The most distinctive residue of this site is a serine, in the Asp-Ser-Leu motif where acyl carrier proteins normally carry their phosphopantetheine arm. Our target is an acyl carrier protein from Saccharomycetales, and the binder is an 89-residue miniprotein.

Target sequence: MLRLSCSRLLKGSRASAFPLRVPSLVAQAQWRQYSAAPALTKDIIQERIVELFESYDKTAGKEILPSSSFTRDLGLDSLDTVEVVMEIENEFSIIIPDHEADEIKTVQQAIDFIASQDDAC

Starting binder: SKLFKKVLKKLMKFLARIILRRRRKGFRPLSRRKLRRIIKVLFDEYPDLSPADKKEVKEEAYEFWEEVQYGYSDEELEELYEELEAEEQ

Here is the predicted structure of the unmutated complex.
Amino acid sequence: MLRLSCSRLLKGSRASAFPLRVPSLVAQAQWRQYSAAPALTKDIIQERIVELFESYDKTAGKEILPSSSFTRDLGLDSLDTVEVVMEIENEFSIIIPDHEADEIKTVQQAIDFIASQDDAC
Amino acid sequence: SKLFKKVLKKLMKFLARIILRRRRKGFRPLSRRKLRRIIKVLFDEYPDLSPADKKEVKEEAYEFWEEVQYGYSDEELEELYEELEAEEQ
């Protein structure tokens, strides 16, 4: 329990620390957080992507469908497309390598890529 | 050249906007790797830009990004973005 308590504190003051009934950081306890992964299903991914595009000023008011092409249907230029893919990275807490980002040109492609990422959340 | 100024201005405005937006959202800083991708995508959009102009745009972009990303406060960045918008007028 004192995982930290003891050895590290080492030296010296093993003493009376405050009572160790502290669940350590435990805080940790709630891993909690940990959450066993709630499944990030394609339906949930789509919902979050649609919300992201609805909140993005250049695509607000447009119909966002899985078949929507960023350039043809949503009217984004090449830099806008890079920006949107970066927003997706931040929304799902992932890193998209450049060669994969080059392949993401429709909403469905973004959904499929995110679903394939074990670390997406 | 006229194309050079247009491309450089477009890039600087884009960078200022996304750096500011990412700071406001608490996102990670724009990385050097992402800057490289942004520049590549921009050059694909402007194939008529000469190789010499591409080299200069790239040099200016990295210097601008480094100065802005690491040297500007949020307030300074907002002012810079507004100045870049006004220059378009």
């Amino acid at each position: 329990m004192l995982r930290l308590s003891c050895s590290r504190l080492l030296k010296g003051s093993r003493a009376s620390a405050f009572p160790l009934r502290v669940p350590s950081l435990v805080a940790q306890a709630q891993w909690r957080q940990y959450s066993a992964a709630p499944a990030l299903t394609k339906d949930i991914i789509q919902e979050r992507i649609v919300e992201l595009f609805e909140s993005y000023d250049k695509t607000a008011g447009k119909e966002i469908l899985p078949s929507s092409s960023f350039t043809r249907d949503l009217g984004l230029d090449s830099l806008d497309t890079v920006e949107v893919v970066m927003e997706i990275e931040n929304e799902f807490s992932i890193i998209i390598p450049d060669h994969e980002a080059d392949e993401i040109k429709t909403v469905q492609q973004a959904i499929d890529f995110i679903a394939s990422q074990d670390d997406a959340c | 050249s006229k194309l050079f100024k247009k491309v450089l201005k477009k890039l600087m405005k884009f960078l200022a906007r996304i750096i500011l937006r990412r700071r406001r959202k608490g996102f990670r800083p724009l990385s050097r790797r992402k800057l490289r991708r942004i520049i590549k995508v921009l050059f694909d959009e402007y194939p008529d830009l000469s190789p010499a102009d591409k080299k200069e745009v790239k040099e200016e972009a990295y210097e601008f990004w480094e100065e802005v990303q690491y040297g500007y406060s949020d307030e300074e960045l907002e002012e810079l973005y507004e100045e870049l918008e006004a220059e378009e007028q």

That serine is the target's Ser78. It begins a helical stretch displaying Leu79, Val82 and Met86, with aspartates and glutamates all around. The binder meets this surface with its first two helices and the loop between them. All structures and binding changes here are computed, not measured. Each trial modifies the reference, meaning the best design so far.

## Trial 1: p.Val41Pro

Val41, in the binder's second helix, rests against target Ser78, Leu79 and Val82. For the proline variant, predicted affinity declines. Pro41 only grazes Ser78 and Val82, and lacking a backbone NH, it probably disturbs the helix too.

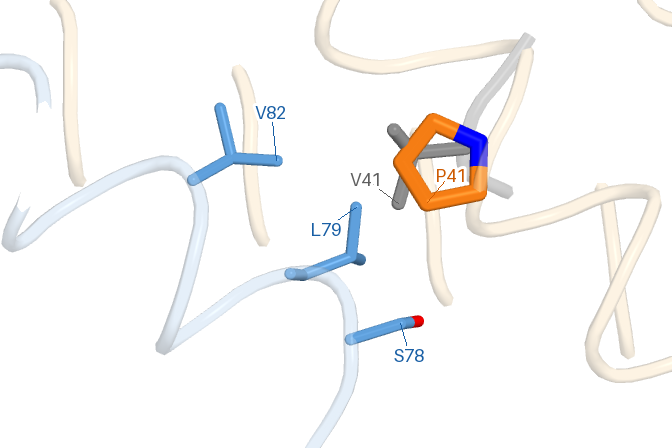
The p.Val41Pro swap beside Ser78, Leu79 and Val82, with the old side chain gray, the new one orange and target residues blue. These views use one predicted model apiece and draw its polar contacts as dashes; some don't hold up in repeat predictions, and the text doesn't count them.

## Trial 2: p.Leu30Phe and p.Arg37Met

Leu30, in the binder's loop, contacts target Met86, while Arg37, in the second helix, lies against Asp98 and pairs with Asp102. What these swaps do to modelled binding is weaken it. Phe30 keeps Met86, and Met37 touches Val82 and Asp98 but cannot form a salt bridge. The lost charge is a plausible cause, though neither swap is tested alone.

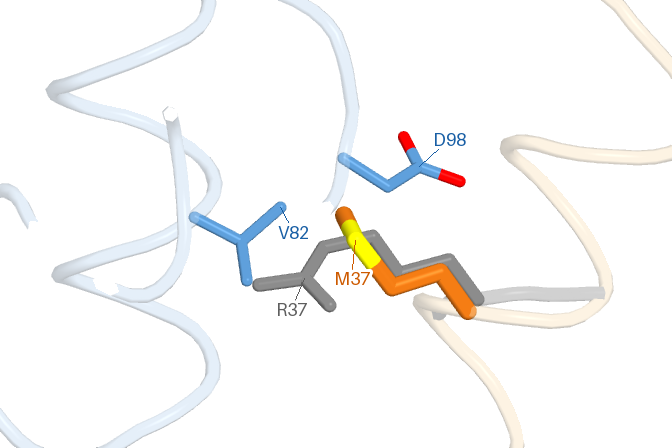
The p.Arg37Met swap with target Val82 and Asp98, the old binder overlaid on the new pose.

## Trial 3: p.Ile38Phe

Ile38, in the second helix, just brushes target Leu79, Val82 and Met86. Were the binder to take on phenylalanine here, the predicted result would be a large loss of binding. The ring presses against all these residues and Glu83 as well. More contact evidently need not help, and I suspect the ring is too bulky.

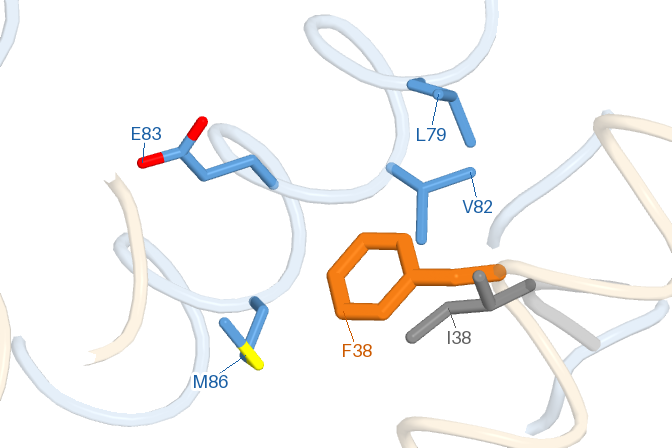
The p.Ile38Phe swap among target Leu79, Val82, Glu83 and Met86.

## Trial 4: p.Lys10Gly

Lys10, in the first helix, forms a salt bridge with target Asp77 and leans on Leu79. For the glycine variant, computed affinity holds about steady. Gly10 makes no lasting contact, so the lysine apparently contributes little. The reference keeps it.

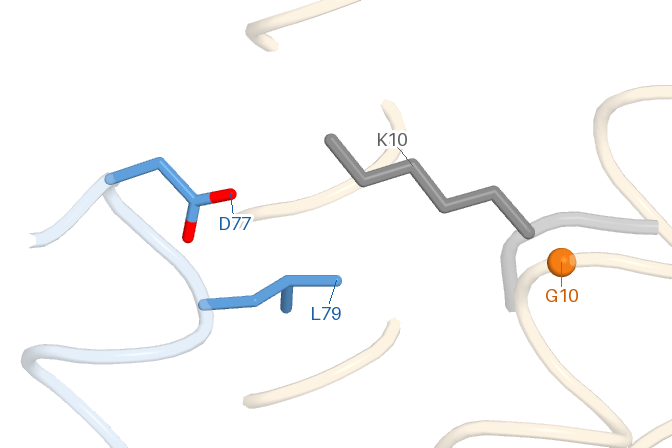
The p.Lys10Gly swap near target Asp77 and Leu79.

## Trial 5: p.Arg17Pro

Arg17, in the first helix, pairs with target Glu83 but also sits near the positively charged Lys58. What proline does to predicted binding is weaken it. Pro17 loses hold of the target, and binder Lys25 lets go of Glu87. Both the missing charge and a distorted helix could contribute.

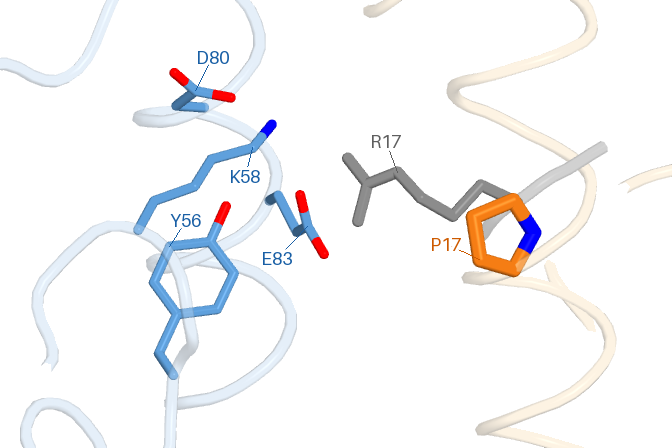
The p.Arg17Pro swap with target Tyr56, Lys58, Asp80 and Glu83.

## Trial 6: p.Arg22Met

Arg22, late in the first helix, only skims target Met86 and Asn90. Were the binder to take on methionine, we would expect essentially no change in binding. Met22 grazes just Asn90, consistent with a peripheral position, and the swap is not kept.

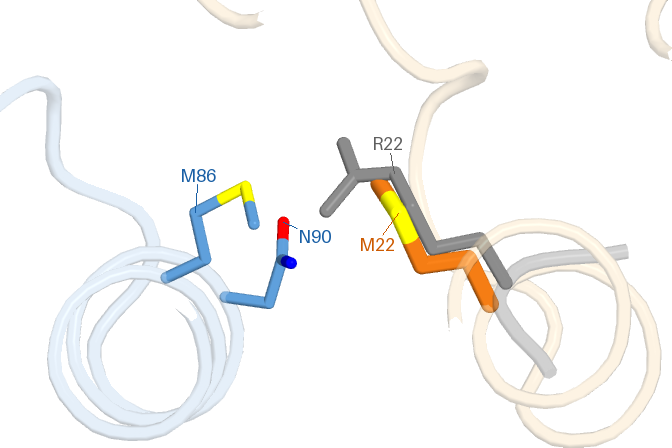
The p.Arg22Met swap near target Met86 and Asn90.

## Trial 7: p.Lys10Arg

We return to binder Lys10, which contacts target Asp77 and Leu79. For the arginine variant, predicted affinity improves, making this the reference. Arg10 retains the Asp77 salt bridge, while binder Arg21 gains one to Glu83 and binder Glu45 hydrogen-bonds to Ser78. Since lysine was dispensable, perhaps the broader guanidinium group grips the carboxylate in a way lysine does not.

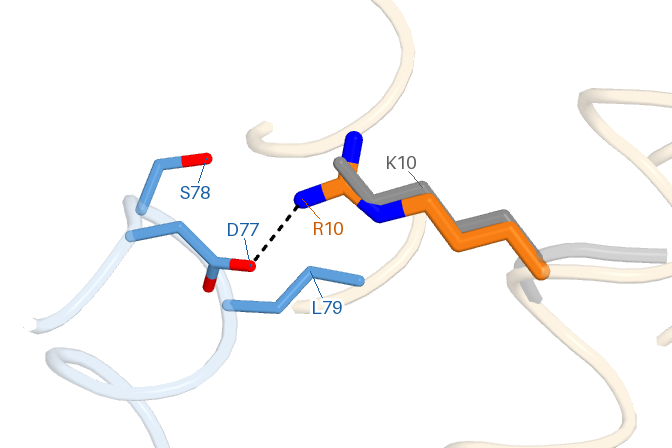
The p.Lys10Arg swap with target Asp77, Ser78 and Leu79, the old binder overlaid on the new pose.

## Trial 8: p.Arg22Leu

Binder Arg22 still makes only glancing contact with target Met86 and Asn90. What leucine does to modelled binding is leave it about as is. Leu22 is equally distant, and new contacts elsewhere bring no clear benefit. Arg22 stays.

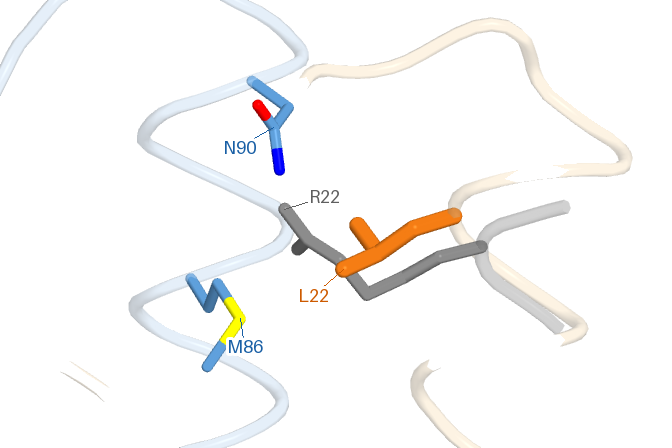
The p.Arg22Leu swap near target Met86 and Asn90.

## Trial 9: p.Arg10Lys and p.Arg21Asn

Binder Arg10 pairs with target Asp77. Arg21, further along that helix, lies against Tyr56 and bridges Glu83 and Glu87. Were the binder to take on both swaps, the computed result would be a loss of binding. Lys10 touches only Leu79, Asn21 hardly reaches Glu83, and the hydrogen bond to Ser78 disappears. Reversing trial 7 probably costs something, so asparagine's share is uncertain.

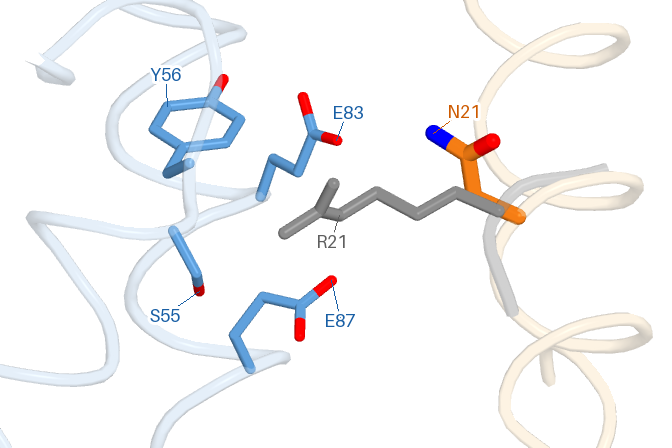
The p.Arg21Asn swap with target Ser55, Tyr56, Glu83 and Glu87.

## Trial 10: p.Arg21Gly

Now binder Arg21 changes alone, with its contacts to target Tyr56, Glu83 and Glu87 at stake. For the glycine variant, predicted affinity declines. Gly21 holds nothing, and binder Leu30 and Val41 slip from Met86 and Leu79, respectively. A long cation here seems to anchor the helix to the glutamates.

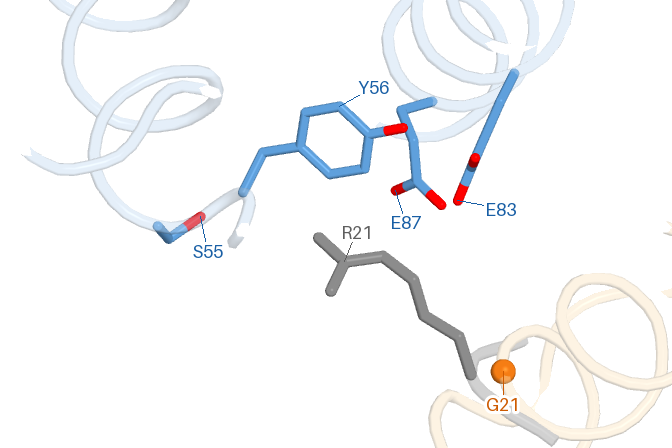
The p.Arg21Gly swap with target Ser55, Tyr56, Glu83 and Glu87.

## Trial 11: p.Phe27Arg and p.Ile38Leu

Phe27, in the binder's loop, rests on target Asn90, and Ile38 sits loosely over Leu79, Val82 and Met86. What this pair does to predicted binding is strengthen it, and both swaps enter the reference. Arg27 keeps Asn90 and adds a salt bridge to Glu87, while Leu38 settles against Leu79 and Val82. Either the added charge or the different branching could be responsible.

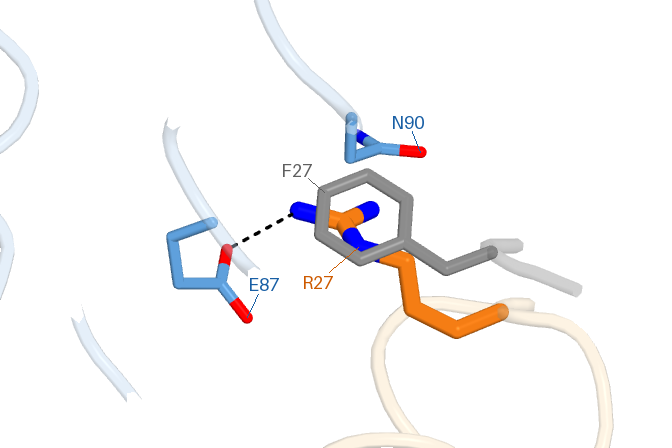
The p.Phe27Arg swap with target Glu87 and Asn90.

## Trial 12: p.Lys40Arg and p.Glu78Ala

Neither Lys40, in the binder's second helix, nor Glu78, in its fourth, has a stable target contact. Were the binder to take on both swaps, modelled binding would barely change. Arg40 reaches target Asp102, while Ala78 remains uninvolved. Binder Arg37 already pairs with that aspartate, which may make another partner redundant. Neither swap is kept.

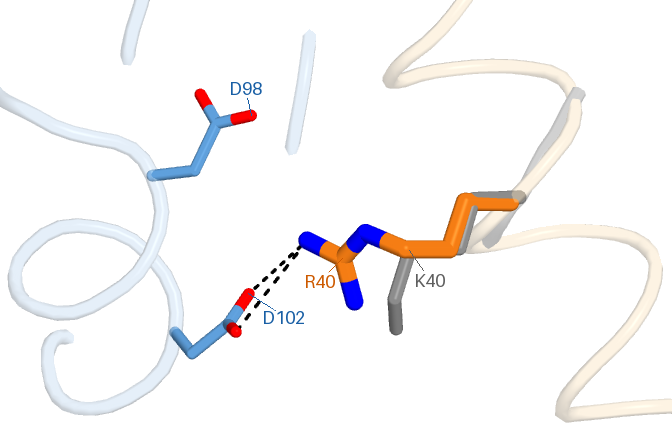
The p.Lys40Arg swap near target Asp98 and Asp102.

## Trial 13: p.Leu38Asp

Binder Leu38 sits against target Leu79 and Val82. For the aspartate variant, predicted affinity falls sharply. The complex cannot be modelled reliably, so there are no new contacts to interpret. Burying a carboxylate against hydrophobic residues, on an already acidic surface, is probably very costly.

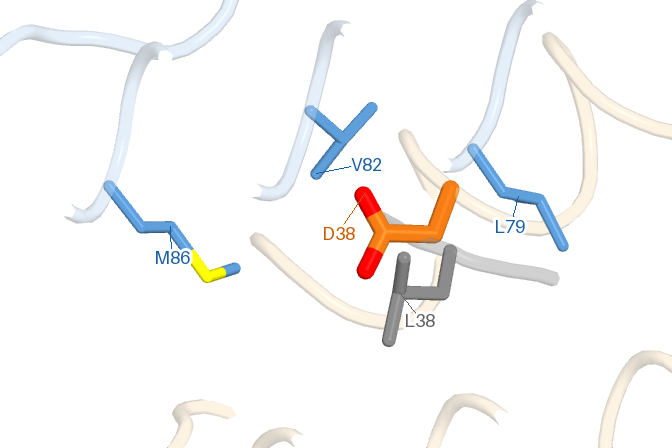
The p.Leu38Asp swap with target Leu79, Val82 and Met86.

## Trial 14: p.Lys34Ala

Lys34, early in the second helix, lies along target Met86 and pairs with Glu89. What alanine does to computed binding is leave it roughly unchanged. Ala34 loses the salt bridge and scarcely meets Met86, suggesting that the lysine's contacts matter little. The reference retains Lys34.

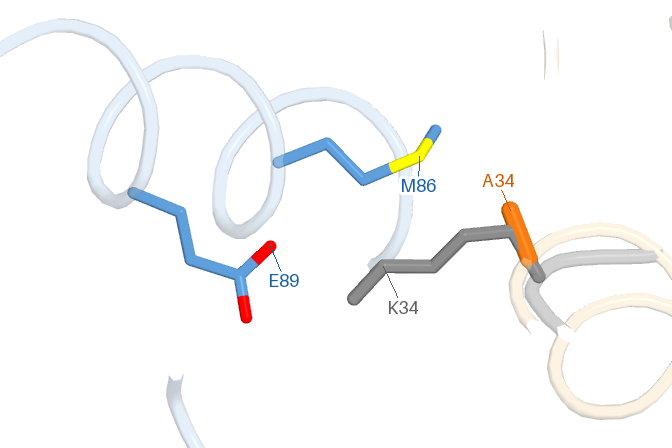
The p.Lys34Ala swap with target Met86 and Glu89.

## Trial 15: p.Ile18Leu

Ile18, in the first helix, contacts target Glu83. Were the binder to take on leucine, the predicted result would be an improvement in binding, so this becomes the reference. Leu18 touches both Glu83 and Met86. Binder Phe14 gains contact with Asp80, and binder Arg17 trades Asp80 and Glu83 for Asp57, escaping Lys58. Leucine may fit better and favor the helix, though the rearrangement could matter as much.

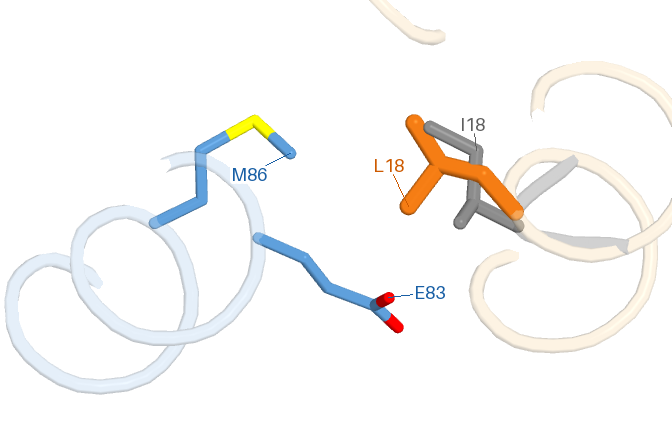
The p.Ile18Leu swap with target Glu83 and Met86.

## Trial 16: p.Lys34Ala and p.Leu38Tyr

Binder Lys34 contacts target Met86 and Glu89, and Leu38 covers Leu79 and Val82. For the double variant, predicted affinity declines. Ala34 retains Met86, while Tyr38 spreads across Leu79, Val82, Glu83 and Met86. The binder shifts, and its Leu18 and Leu30 both lose Met86. Alanine alone was neutral on the previous reference, so the ring is the likelier cause, echoing phenylalanine.

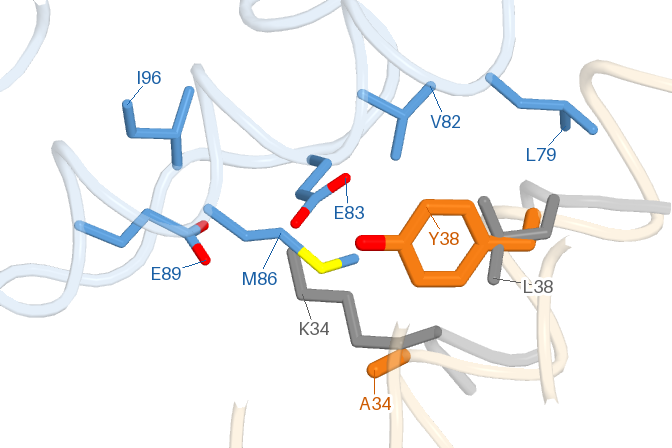
The p.Leu38Tyr and p.Lys34Ala swaps with target Leu79, Val82, Glu83, Met86, Glu89 and Ile96.

## Trial 17: p.Lys40Arg

Binder Lys40, still without a persistent target contact, now changes alone. What arginine does to modelled binding is leave it much as it was. Arg40 again pairs with target Asp102, apparently to little effect, and is not kept.

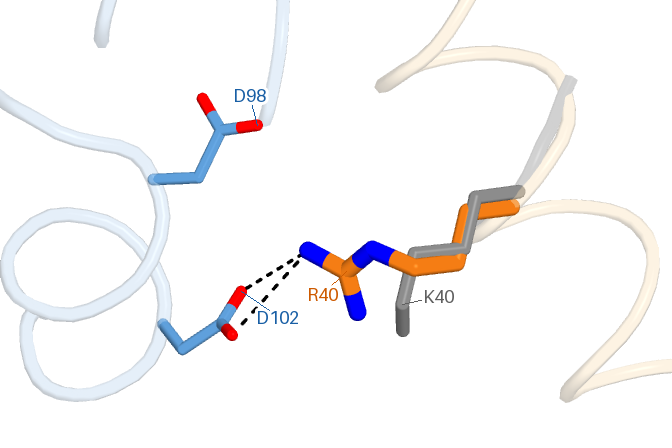
The p.Lys40Arg swap alone, near target Asp98 and Asp102.

## The final design

The best design is the reference from trial 15, carrying p.Lys10Arg, p.Ile18Leu, p.Phe27Arg and p.Ile38Leu. It is predicted to bind far better than the starting binder, with a confidently modelled interface.

Final binder: SKLFKKVLKRLMKFLARLILRRRRKGRRPLSRRKLRRLIKVLFDEYPDLSPADKKEVKEEAYEFWEEVQYGYSDEELEELYEELEAEEQ

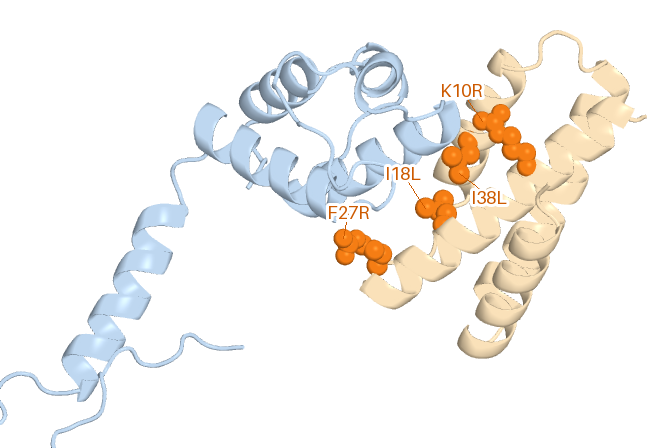
The final complex, with the target pale blue, the binder pale orange and side chains that differ from the start as orange spheres.

## What the target wants

The predictions favor a snug hydrophobic center over target Leu79, Val82 and Met86, supplied by binder Phe14, Leu18, Leu30, Leu38, Val41 and Leu42. Position 38 looks the most demanding: leucine fits, whereas aromatic rings and aspartate fare poorly. At 18, leucine is preferred to isoleucine.

Around that center, the models favor long, positive side chains facing the target's acids. Arg10 meets Asp77, and Arg21 ends up between Asp57 and Glu83. Arg27 at Glu87 and Arg37 at Asp102 also look useful, though neither is tested alone. Binder Glu45 supplies the hydrogen bond to Ser78.

Not every salt bridge pays, and the swaps tried at binder positions 22, 34 and 40 make little predicted difference in themselves. The computed outcomes argue against proline in either interface helix, against shortening Arg21, and against putting bulk or negative charge at position 38.